Biochemist: The target is a STAS/SEC14 domain-containing protein: MIRKLSTSTENIIEYEVDDTLTEEENKEVLDELKTVINQYGKIKILVRLNEMAGVELSAIDDRLAFTKEHLSDIEKYAIVSDGNLTEYISKLADKMTEMDMRHFAKDEEKIARSWIRD

The starting binder is a nanobody, numbered sequentially along its chain: QWQLVESGGGLVQAGGSLRLSCTASGFTFRDLIMGWYRQTAGNEREWVALIDGNGKAVYADSVKGRFTISRDNAKNTVYLQMNSLKPEDTAVYYCTAINTKRSGEPLKQYWGQGTPVTVSS

Modelled complex:
Amino acid sequence: MIRKLSTSTENIIEYEVDDTLTEEENKEVLDELKTVINQYGKIKILVRLNEMAGVELSAIDDRLAFTKEHLSDIEKYAIVSDGNLTEYISKLADKMTEMDMRHFAKDEEKIARSWIRD
Amino acid sequence: QWQLVESGGGLVQAGGSLRLSCTASGFTFRDLIMGWYRQTAGNEREWVALIDGNGKAVYADSVKGRFTISRDNAKNTVYLQMNSLKPEDTAVYYCTAINTKRSGEPLKQYWGQGTPVTVSS
């Protein structure tokens, strides 16, 4: 399950992933991100990954393909999680140094949200 | 100054085995996700395997069941045991380190020089 957080505004898009992210849900999110990029040019992303969060394998590929295609359109990317990021990172390897992507612990979400808005 | 030093590459016959090693210095090793990527001429680097500080590993589908990644935190070393090697495993294998421990700092990935592996038919 993925839902847009009420803290989202303008070019700042914040999501929560709770339980499995399906391919269908992921496609809807990516389409929304494309719309916001078209409207504002550049975006900032915060993703809250809950401890039980999972992703279908096909959704992982689609999300990472989107990130590779739109790398220059993403100014800041915050990952808020206490979980292991290893599988998520495996697909981003050569692209992490090309955007300002940061990890925050779950108890640091307020700090992450503040950083996103700098 | 940090270093990643790979070893263990070479020439091996199909069906054979190799063990790659990578020693990291200039890092707090326990904080690193360690791993291996590989690259053939004219292609992008391809993910092979990653392992976190707690020993949880993830593998590319093409190597599952044949390759095993492990780490020895006391020796600041990551290993890739490659079994049942095939000619398509021929590549330059790169050690990589990703530091994720410092919350709020940019994620950064570091690379070794690479060690060539050739699997002959």

All the structures and binding effects here come from computation rather than measurement.

The first trial makes I33L in the binder's CDR1, which touches target T86, and S103R in CDR3, which hydrogen-bonds to target E108. Should these substitutions be avoided?

Structural biologist: Not necessarily; they are predicted to be neutral. Leucine also reaches target I89, while arginine trades the hydrogen bond for packing against target H103, A105 and E108. Gains and losses may cancel. The starting design stays the parent, meaning the best so far.

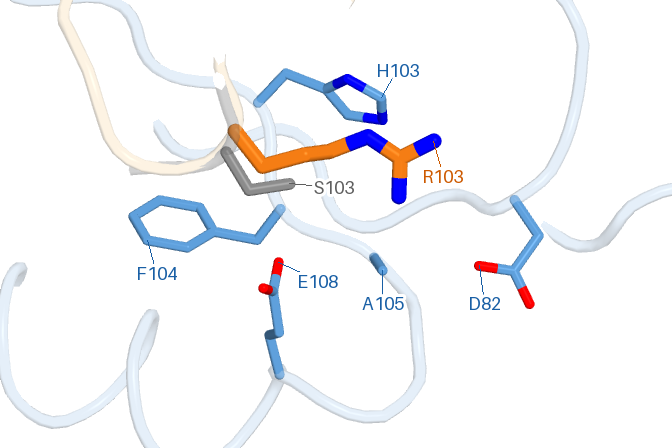
S103R is shown with the old side chain gray, the new one orange, and target residues including H103, A105 and E108 blue. These views use one predicted model apiece and draw its polar contacts as dashes; a bond that most other predictions lack is treated as absent in the text.

Biochemist: Next come K56Y and G104S. Binder K56, in CDR2, grazes target N84, and G104 hydrogen-bonds through its backbone to target R102 and H103. Is weaker binding expected?

Structural biologist: No, comparable binding is anticipated. Tyrosine settles against N84, but serine loses the backbone bond to H103, possibly offsetting that gain.

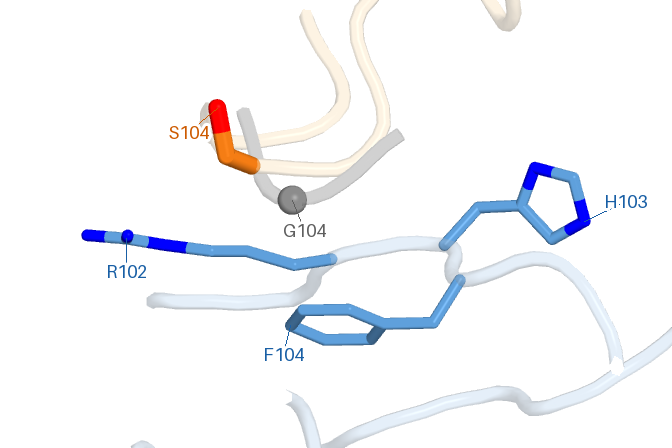
G104S is shown beside target R102, H103 and F104.

Biochemist: In CDR2, L50 rests on target T86 and S90, and D52 hydrogen-bonds to target N84. Is L50R with D52E predicted to bind more weakly or more strongly?

Structural biologist: Probably neither; the predictions are roughly equal. Arginine keeps only S90, and glutamate lies against T86, near the like-charged target E87. Binder W47 and V58 lose contacts while L107 gains target I89. The contacts don't explain why this costs so little.

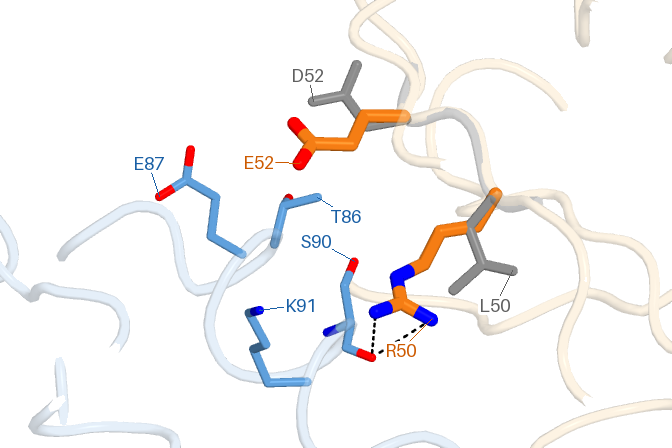
L50R and D52E are shown near target T86, E87 and S90, with the old binder overlaid on the new pose.

Biochemist: Should D52Y with I98L be avoided? Binder D52 has that bond to N84, and I98, in CDR3, touches target M96.

Structural biologist: Yes, predicted binding drops. No reliable pose emerges, so the cause is unclear, and either substitution could be responsible.

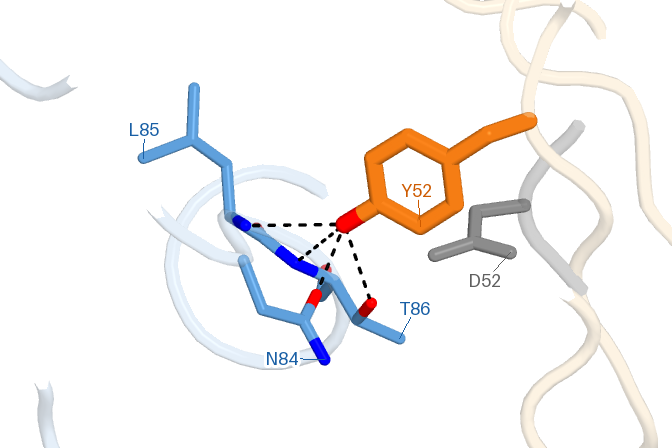
D52Y is shown with target N84, L85 and T86.

Biochemist: In CDR3, E105 only brushes target M101 to H103, while Q109 lies against target A93 and M96. Would one expect E105T with Q109I to bind less well than the parent?

Structural biologist: No, similar binding is expected. Threonine stays peripheral and isoleucine keeps the same nonpolar partners. Binder K56 gains a salt bridge to target E87, and binder T100 a hydrogen bond to target H103, without evident benefit.

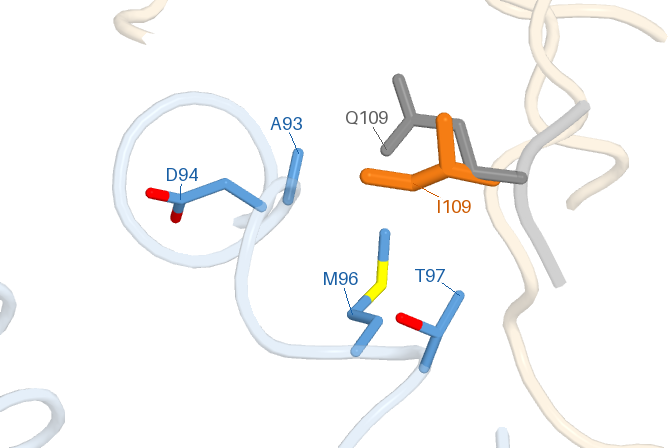
Q109I is shown beside target A93 and M96.

Biochemist: Then I98W and G104Y replace the binder isoleucine touching target M96 and the glycine bonded to target R102 and H103. Is predicted binding weaker or stronger?

Structural biologist: Weaker, the prediction says, with no dependable pose. A ring may be hard to accommodate where glycine brings the two backbones together, but the tryptophan could also be at fault.

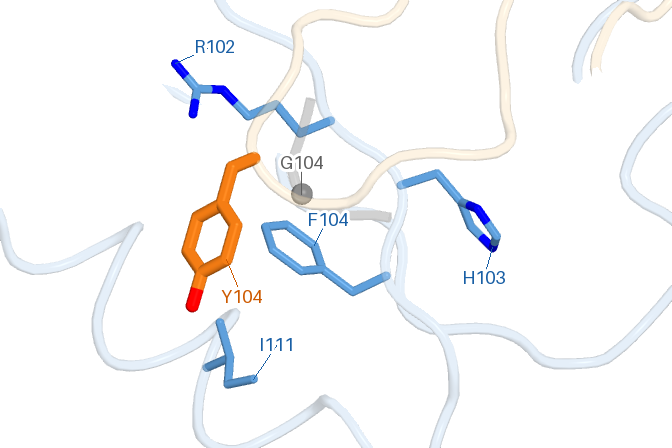
G104Y is shown with target R102, H103, F104 and I111.

Biochemist: Should S103T with P106R be avoided? Binder S103 bonds to target E108, and P106, also in CDR3, leans on target R102.

Structural biologist: No, the pair boosts predicted binding and is carried forward as the new parent. Threonine keeps the E108 bond and adds packing on target H103 and F104, plausibly through its extra methyl. Arginine lies along target D100 and hydrogen-bonds to the backbone of T97 and M99, where carbonyls near a helix end should suit a positive donor. Binder framework E44 also gains a salt bridge to target K68. Neither substitution can take sole credit.

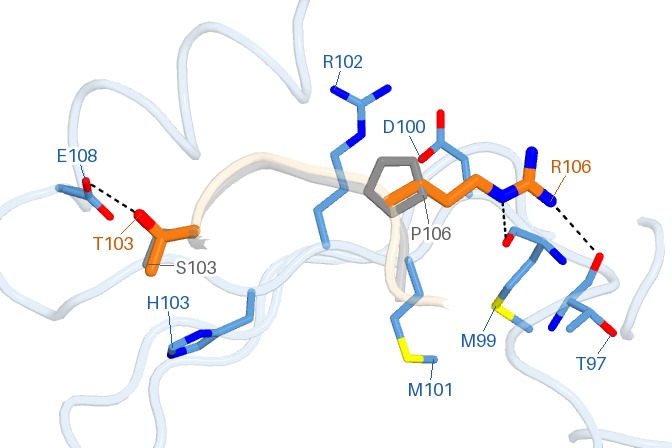
P106R and S103T are shown with target T97, M99, D100, H103 and E108.

Biochemist: Now I98V and T103H. In this parent, I98 touches target I89 and M96, and T103 has the contacts just described. Would weaker binding be expected?

Structural biologist: No, comparable binding is anticipated. Valine keeps both partners, and histidine keeps threonine's contacts, including the E108 bond, while adding target A105. Both seem to do the same jobs as before.

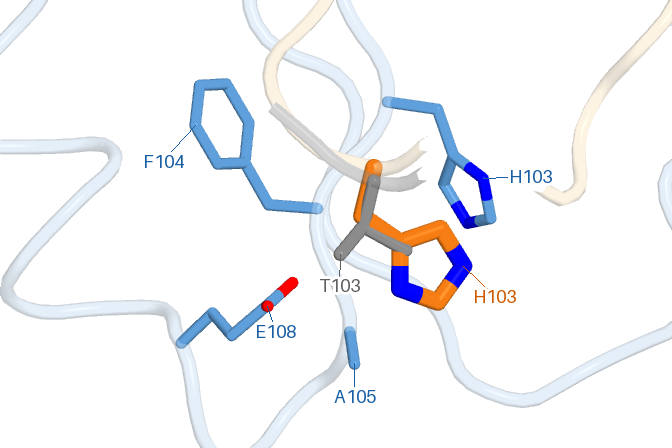
Binder T103H is shown beside target H103, F104, A105 and E108.

Biochemist: Is G104E with E105W predicted to bind more weakly or more strongly? The glycine bonds to the target strand at R102 and H103, which binder E105 merely skims.

Structural biologist: More weakly, most likely, and the prediction gives no trustworthy pose. Replacing glycine may disturb the backbone pairing, though the bulky tryptophan cannot be excluded.

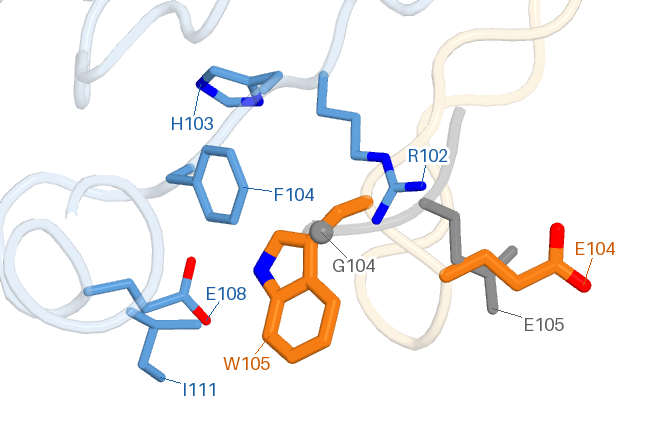
G104E and E105W are shown near target R102, H103, F104 and E108.

Biochemist: Should T103V with L107Y be avoided? Binder T103 bonds to target E108. L107, in CDR3, nestles against target M96 and M101 and pairs with the M101 backbone.

Structural biologist: Yes, predicted binding drops sharply. Without a reliable pose I can only infer why: valine lacks the hydroxyl for E108, and tyrosine may be too large or polar beside the methionines.

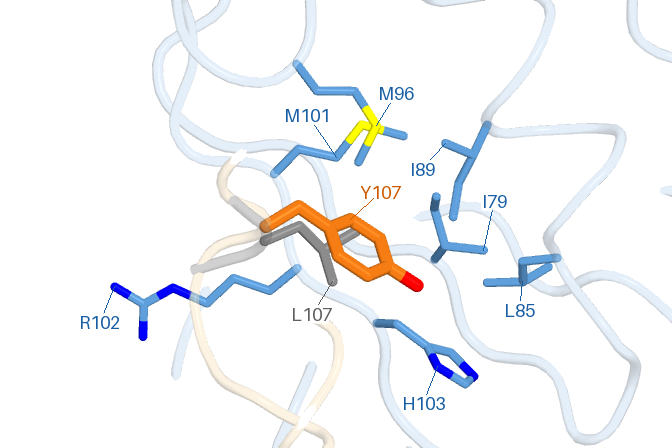
L107Y is shown among target I89, M96, M101 and their neighbours.

Biochemist: The next trial combines L50V and I98F. Binder L50 touches target T86 and S90, and I98 touches target I89 and M96. Would one expect poorer binding?

Structural biologist: No, about the same is expected. Both replacements keep their partners, though binder E44 loses packing against target K68. This helical surface seems to tolerate hydrophobic side chains of different sizes.

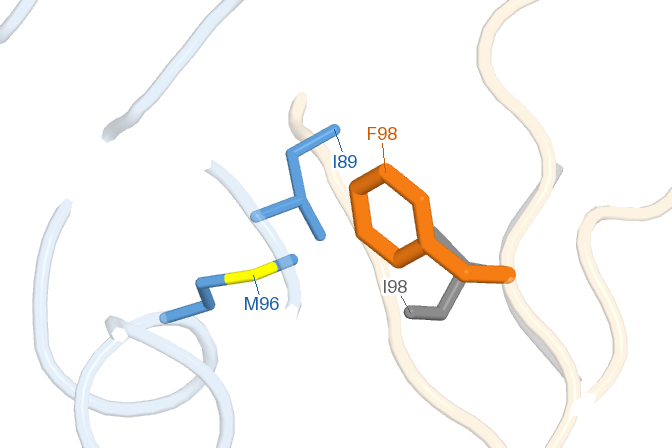
I98F is shown with target I89 and M96.

Biochemist: What about V58H with Q109L? V58, in CDR2, contacts target T86 and E87, and binder Q109 contacts target A93 and M96. Is modelled binding weaker or stronger?

Structural biologist: Probably neither; computed binding is roughly equal. Histidine retains only T86 and leucine only A93, suggesting that the lost contacts contribute little.

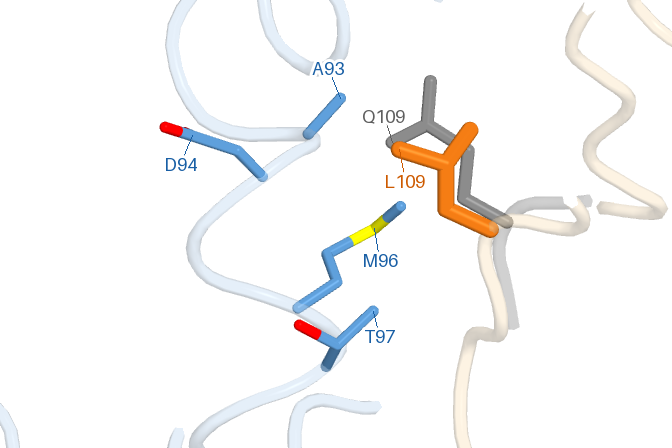
Q109L is shown near target A93, D94, M96 and T97.

Biochemist: Q109L returns, now with I33F. Binder I33 touches only target T86, and Q109 still touches A93 and M96. Should this pair be avoided?

Structural biologist: No, it improves predicted binding, and both substitutions enter the parent. Phenylalanine spreads across target L85, T86 and I89, while leucine touches A93. Binder L50 gains target I89, and binder D52 a hydrogen bond to T86. Covering the hydrophobic helix face with a ring is a plausible reason, since Q109L brings no gain alongside V58H, but I33F is not tested alone.

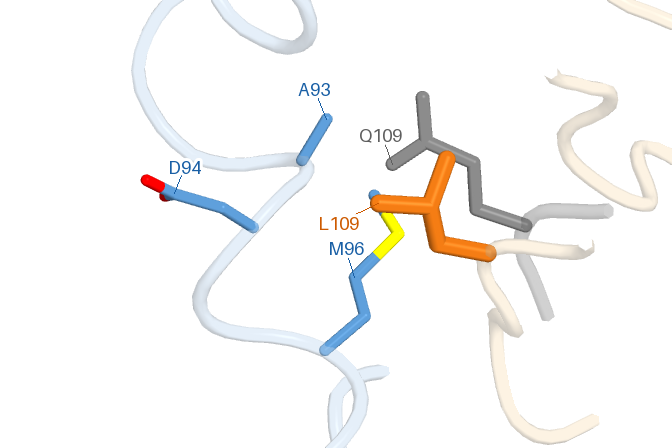
Q109L is shown beside target A93, D94 and M96.

Biochemist: F33I and T103S restore two starting residues, replacing that ring and the threonine against target H103, F104 and E108. Is weaker binding expected?

Structural biologist: Yes, weaker binding is predicted. Isoleucine touches only target T86, serine keeps only the E108 bond, and the recent gains at binder L50 and D52 vanish. New contacts from binder T100 and L107 apparently don't compensate. This supports the value of packing at binder 33 or 103 without separating them.

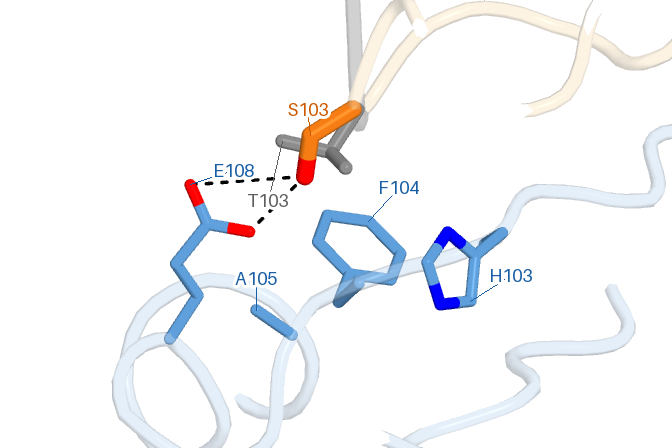
T103S is shown with target H103, F104, A105 and E108.

Biochemist: Is K56Y with R102P expected to bind more weakly or more strongly? Binder K56 grazes target N84 and T86, and the binder's own R102, in CDR3, has no lasting target contact.

Structural biologist: More strongly, by the prediction, so this becomes the parent. Tyrosine packs against N84 and T86, proline makes no steady contact, and binder T103 loses target F104. The ring may extend the interface, or proline may stiffen CDR3. The earlier neutral pairing of K56Y with G104S leaves both possibilities open.

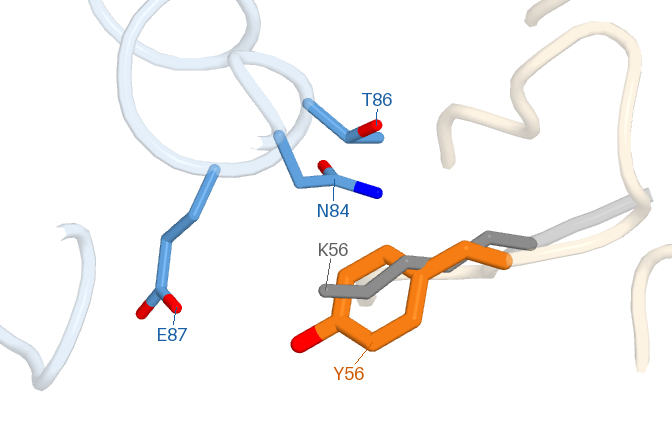
K56Y is shown beside target N84, T86 and E87.

Biochemist: Should F33Y with T103N be avoided? Binder F33 covers target L85, T86 and I89, while T103 touches target H103 and bonds to E108.

Structural biologist: Not necessarily; the modelled effect is neutral. Tyrosine gives up I89 but hydrogen-bonds to the L85 backbone, and asparagine exchanges E108 for a backbone bond with H103. Elsewhere, binder Y56 gains a bond to target E87 while binder D52 and G104 each lose one. The exchanges appear to balance.

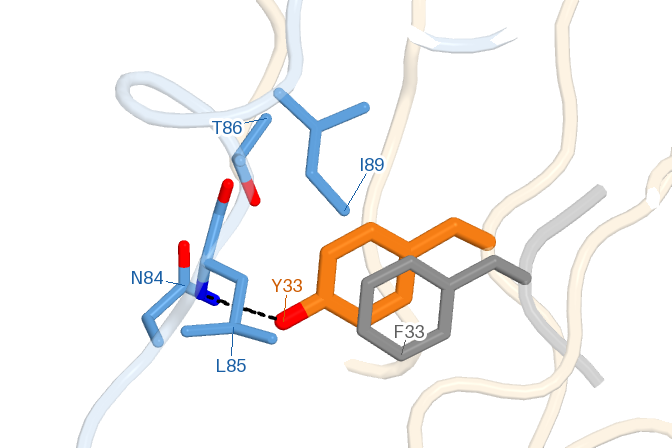
F33Y is shown with target N84, L85, T86 and I89.

Biochemist: Next are Y56W and G104E. Binder Y56 rests on target N84 and T86, and G104 bonds to target R102 and H103. Would weaker binding than the parent's be expected?

Structural biologist: Yes, far weaker binding is expected. Tryptophan keeps the same partners. Glutamate keeps the backbone bonds and touches target F104, but sits near target E108, and binder R106 loses its bond to target T97. Charge repulsion is a reasonable inference and fits the earlier drop involving G104E, although neither trial isolates it.

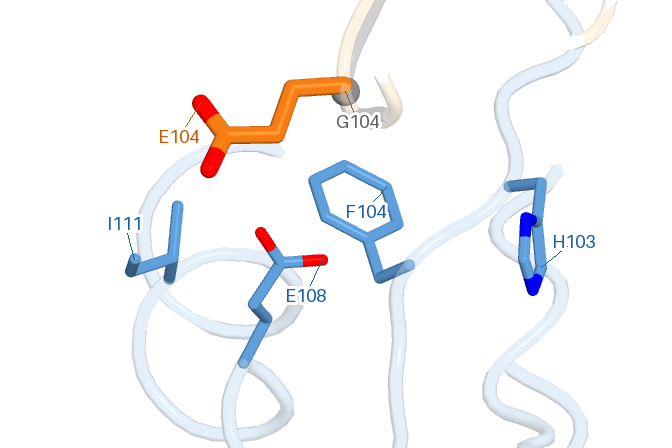
G104E is shown near target H103, F104, E108 and I111.

Biochemist: Is E105A with L109H predicted to be weaker or stronger? Binder E105 hardly meets target M101 and R102, and L109 sits on target A93.

Structural biologist: Probably neither; the predictions are about level. Alanine remains marginal. Histidine keeps A93 and hydrogen-bonds to its backbone, perhaps offset by binder R106 losing its bond to target T97.

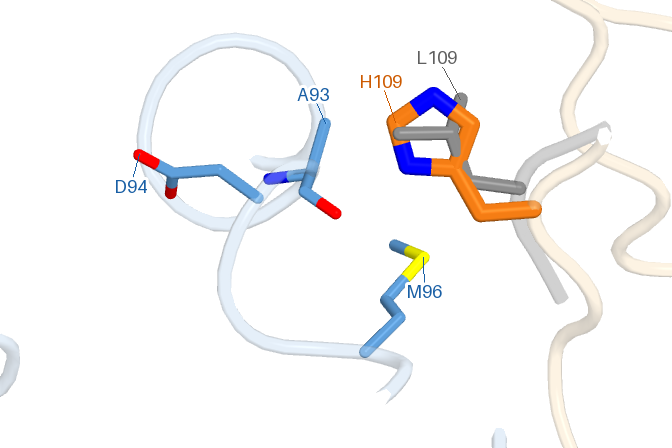
L109H is shown beside target A93, D94 and M96.

Biochemist: Should L107E with K108M be avoided? Binder L107 packs against target M96, M101 and R102 and pairs with the M101 backbone, while K108 just brushes M96.

Structural biologist: Yes, predicted binding falls steeply. The pose shifts, glutamate has no steady contact, and the new methionine takes over M96 and M101. Binder T103 loses target H103 and E108, and G104 loses its backbone pairing. A charge probably cannot replace leucine on this greasy patch, and the loop seems to slip as a result.

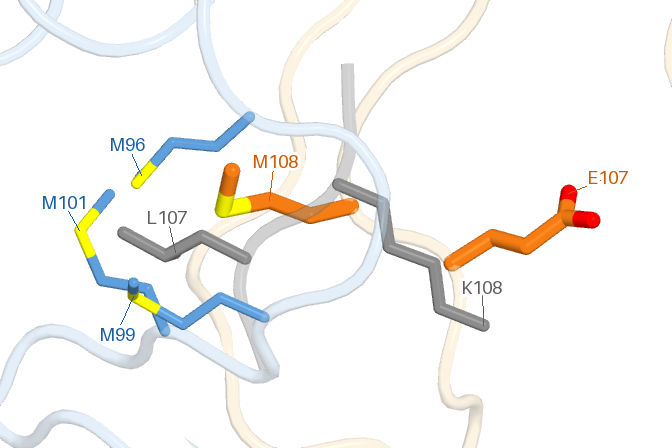
L107E and K108M are shown near target M96, M99 and M101, with the old binder overlaid on the new pose.

Biochemist: Which design is best overall?

Structural biologist: The one carrying I33F, K56Y, R102P, S103T, P106R and Q109L. It is predicted to bind far better than the start, with moderate confidence in its modelled interface.

Its sequence is: QWQLVESGGGLVQAGGSLRLSCTASGFTFRDLFMGWYRQTAGNEREWVALIDGNGYAVYADSVKGRFTISRDNAKNTVYLQMNSLKPEDTAVYYCTAINTKPTGERLKLYWGQGTPVTVSS

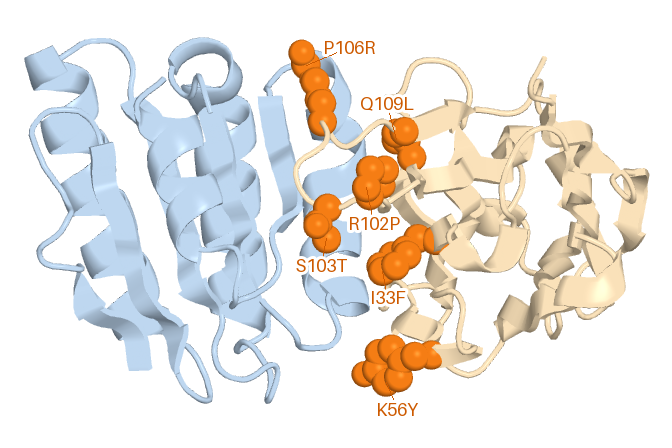
The final complex is shown with the target pale blue, the binder pale orange and side chains that differ from the start as orange spheres.

Biochemist: So what does this target want from a binder?

Structural biologist: The predictions favor covering two surfaces, though paired substitutions make each preference an inference. Around target N84 to S90, they favor an aromatic ring at binder 33, supported by hydrophobic L50, hydrogen-bonding D52 and possibly Y56. Binder framework Y37, W47 and E44 add contacts with target D94, S90 and K68, respectively.

Along the target strand from D100 to F104, they favor a CDR3 with a residue at 103 that both packs and hydrogen-bonds, a small one such as glycine at 104, arginine at 106 reaching backbone carbonyls, and leucine at 107 against the target's methionines. Binder 109 is permissive, 105 accepts threonine or alanine, and 98 accepts valine or phenylalanine.

They argue most strongly against acidic residues at binder 104 or 107. Tyrosine at 52, 104 or 107 and tryptophan at 56, 98 or 105 also merit caution, since each appears only in pairs predicted to weaken binding.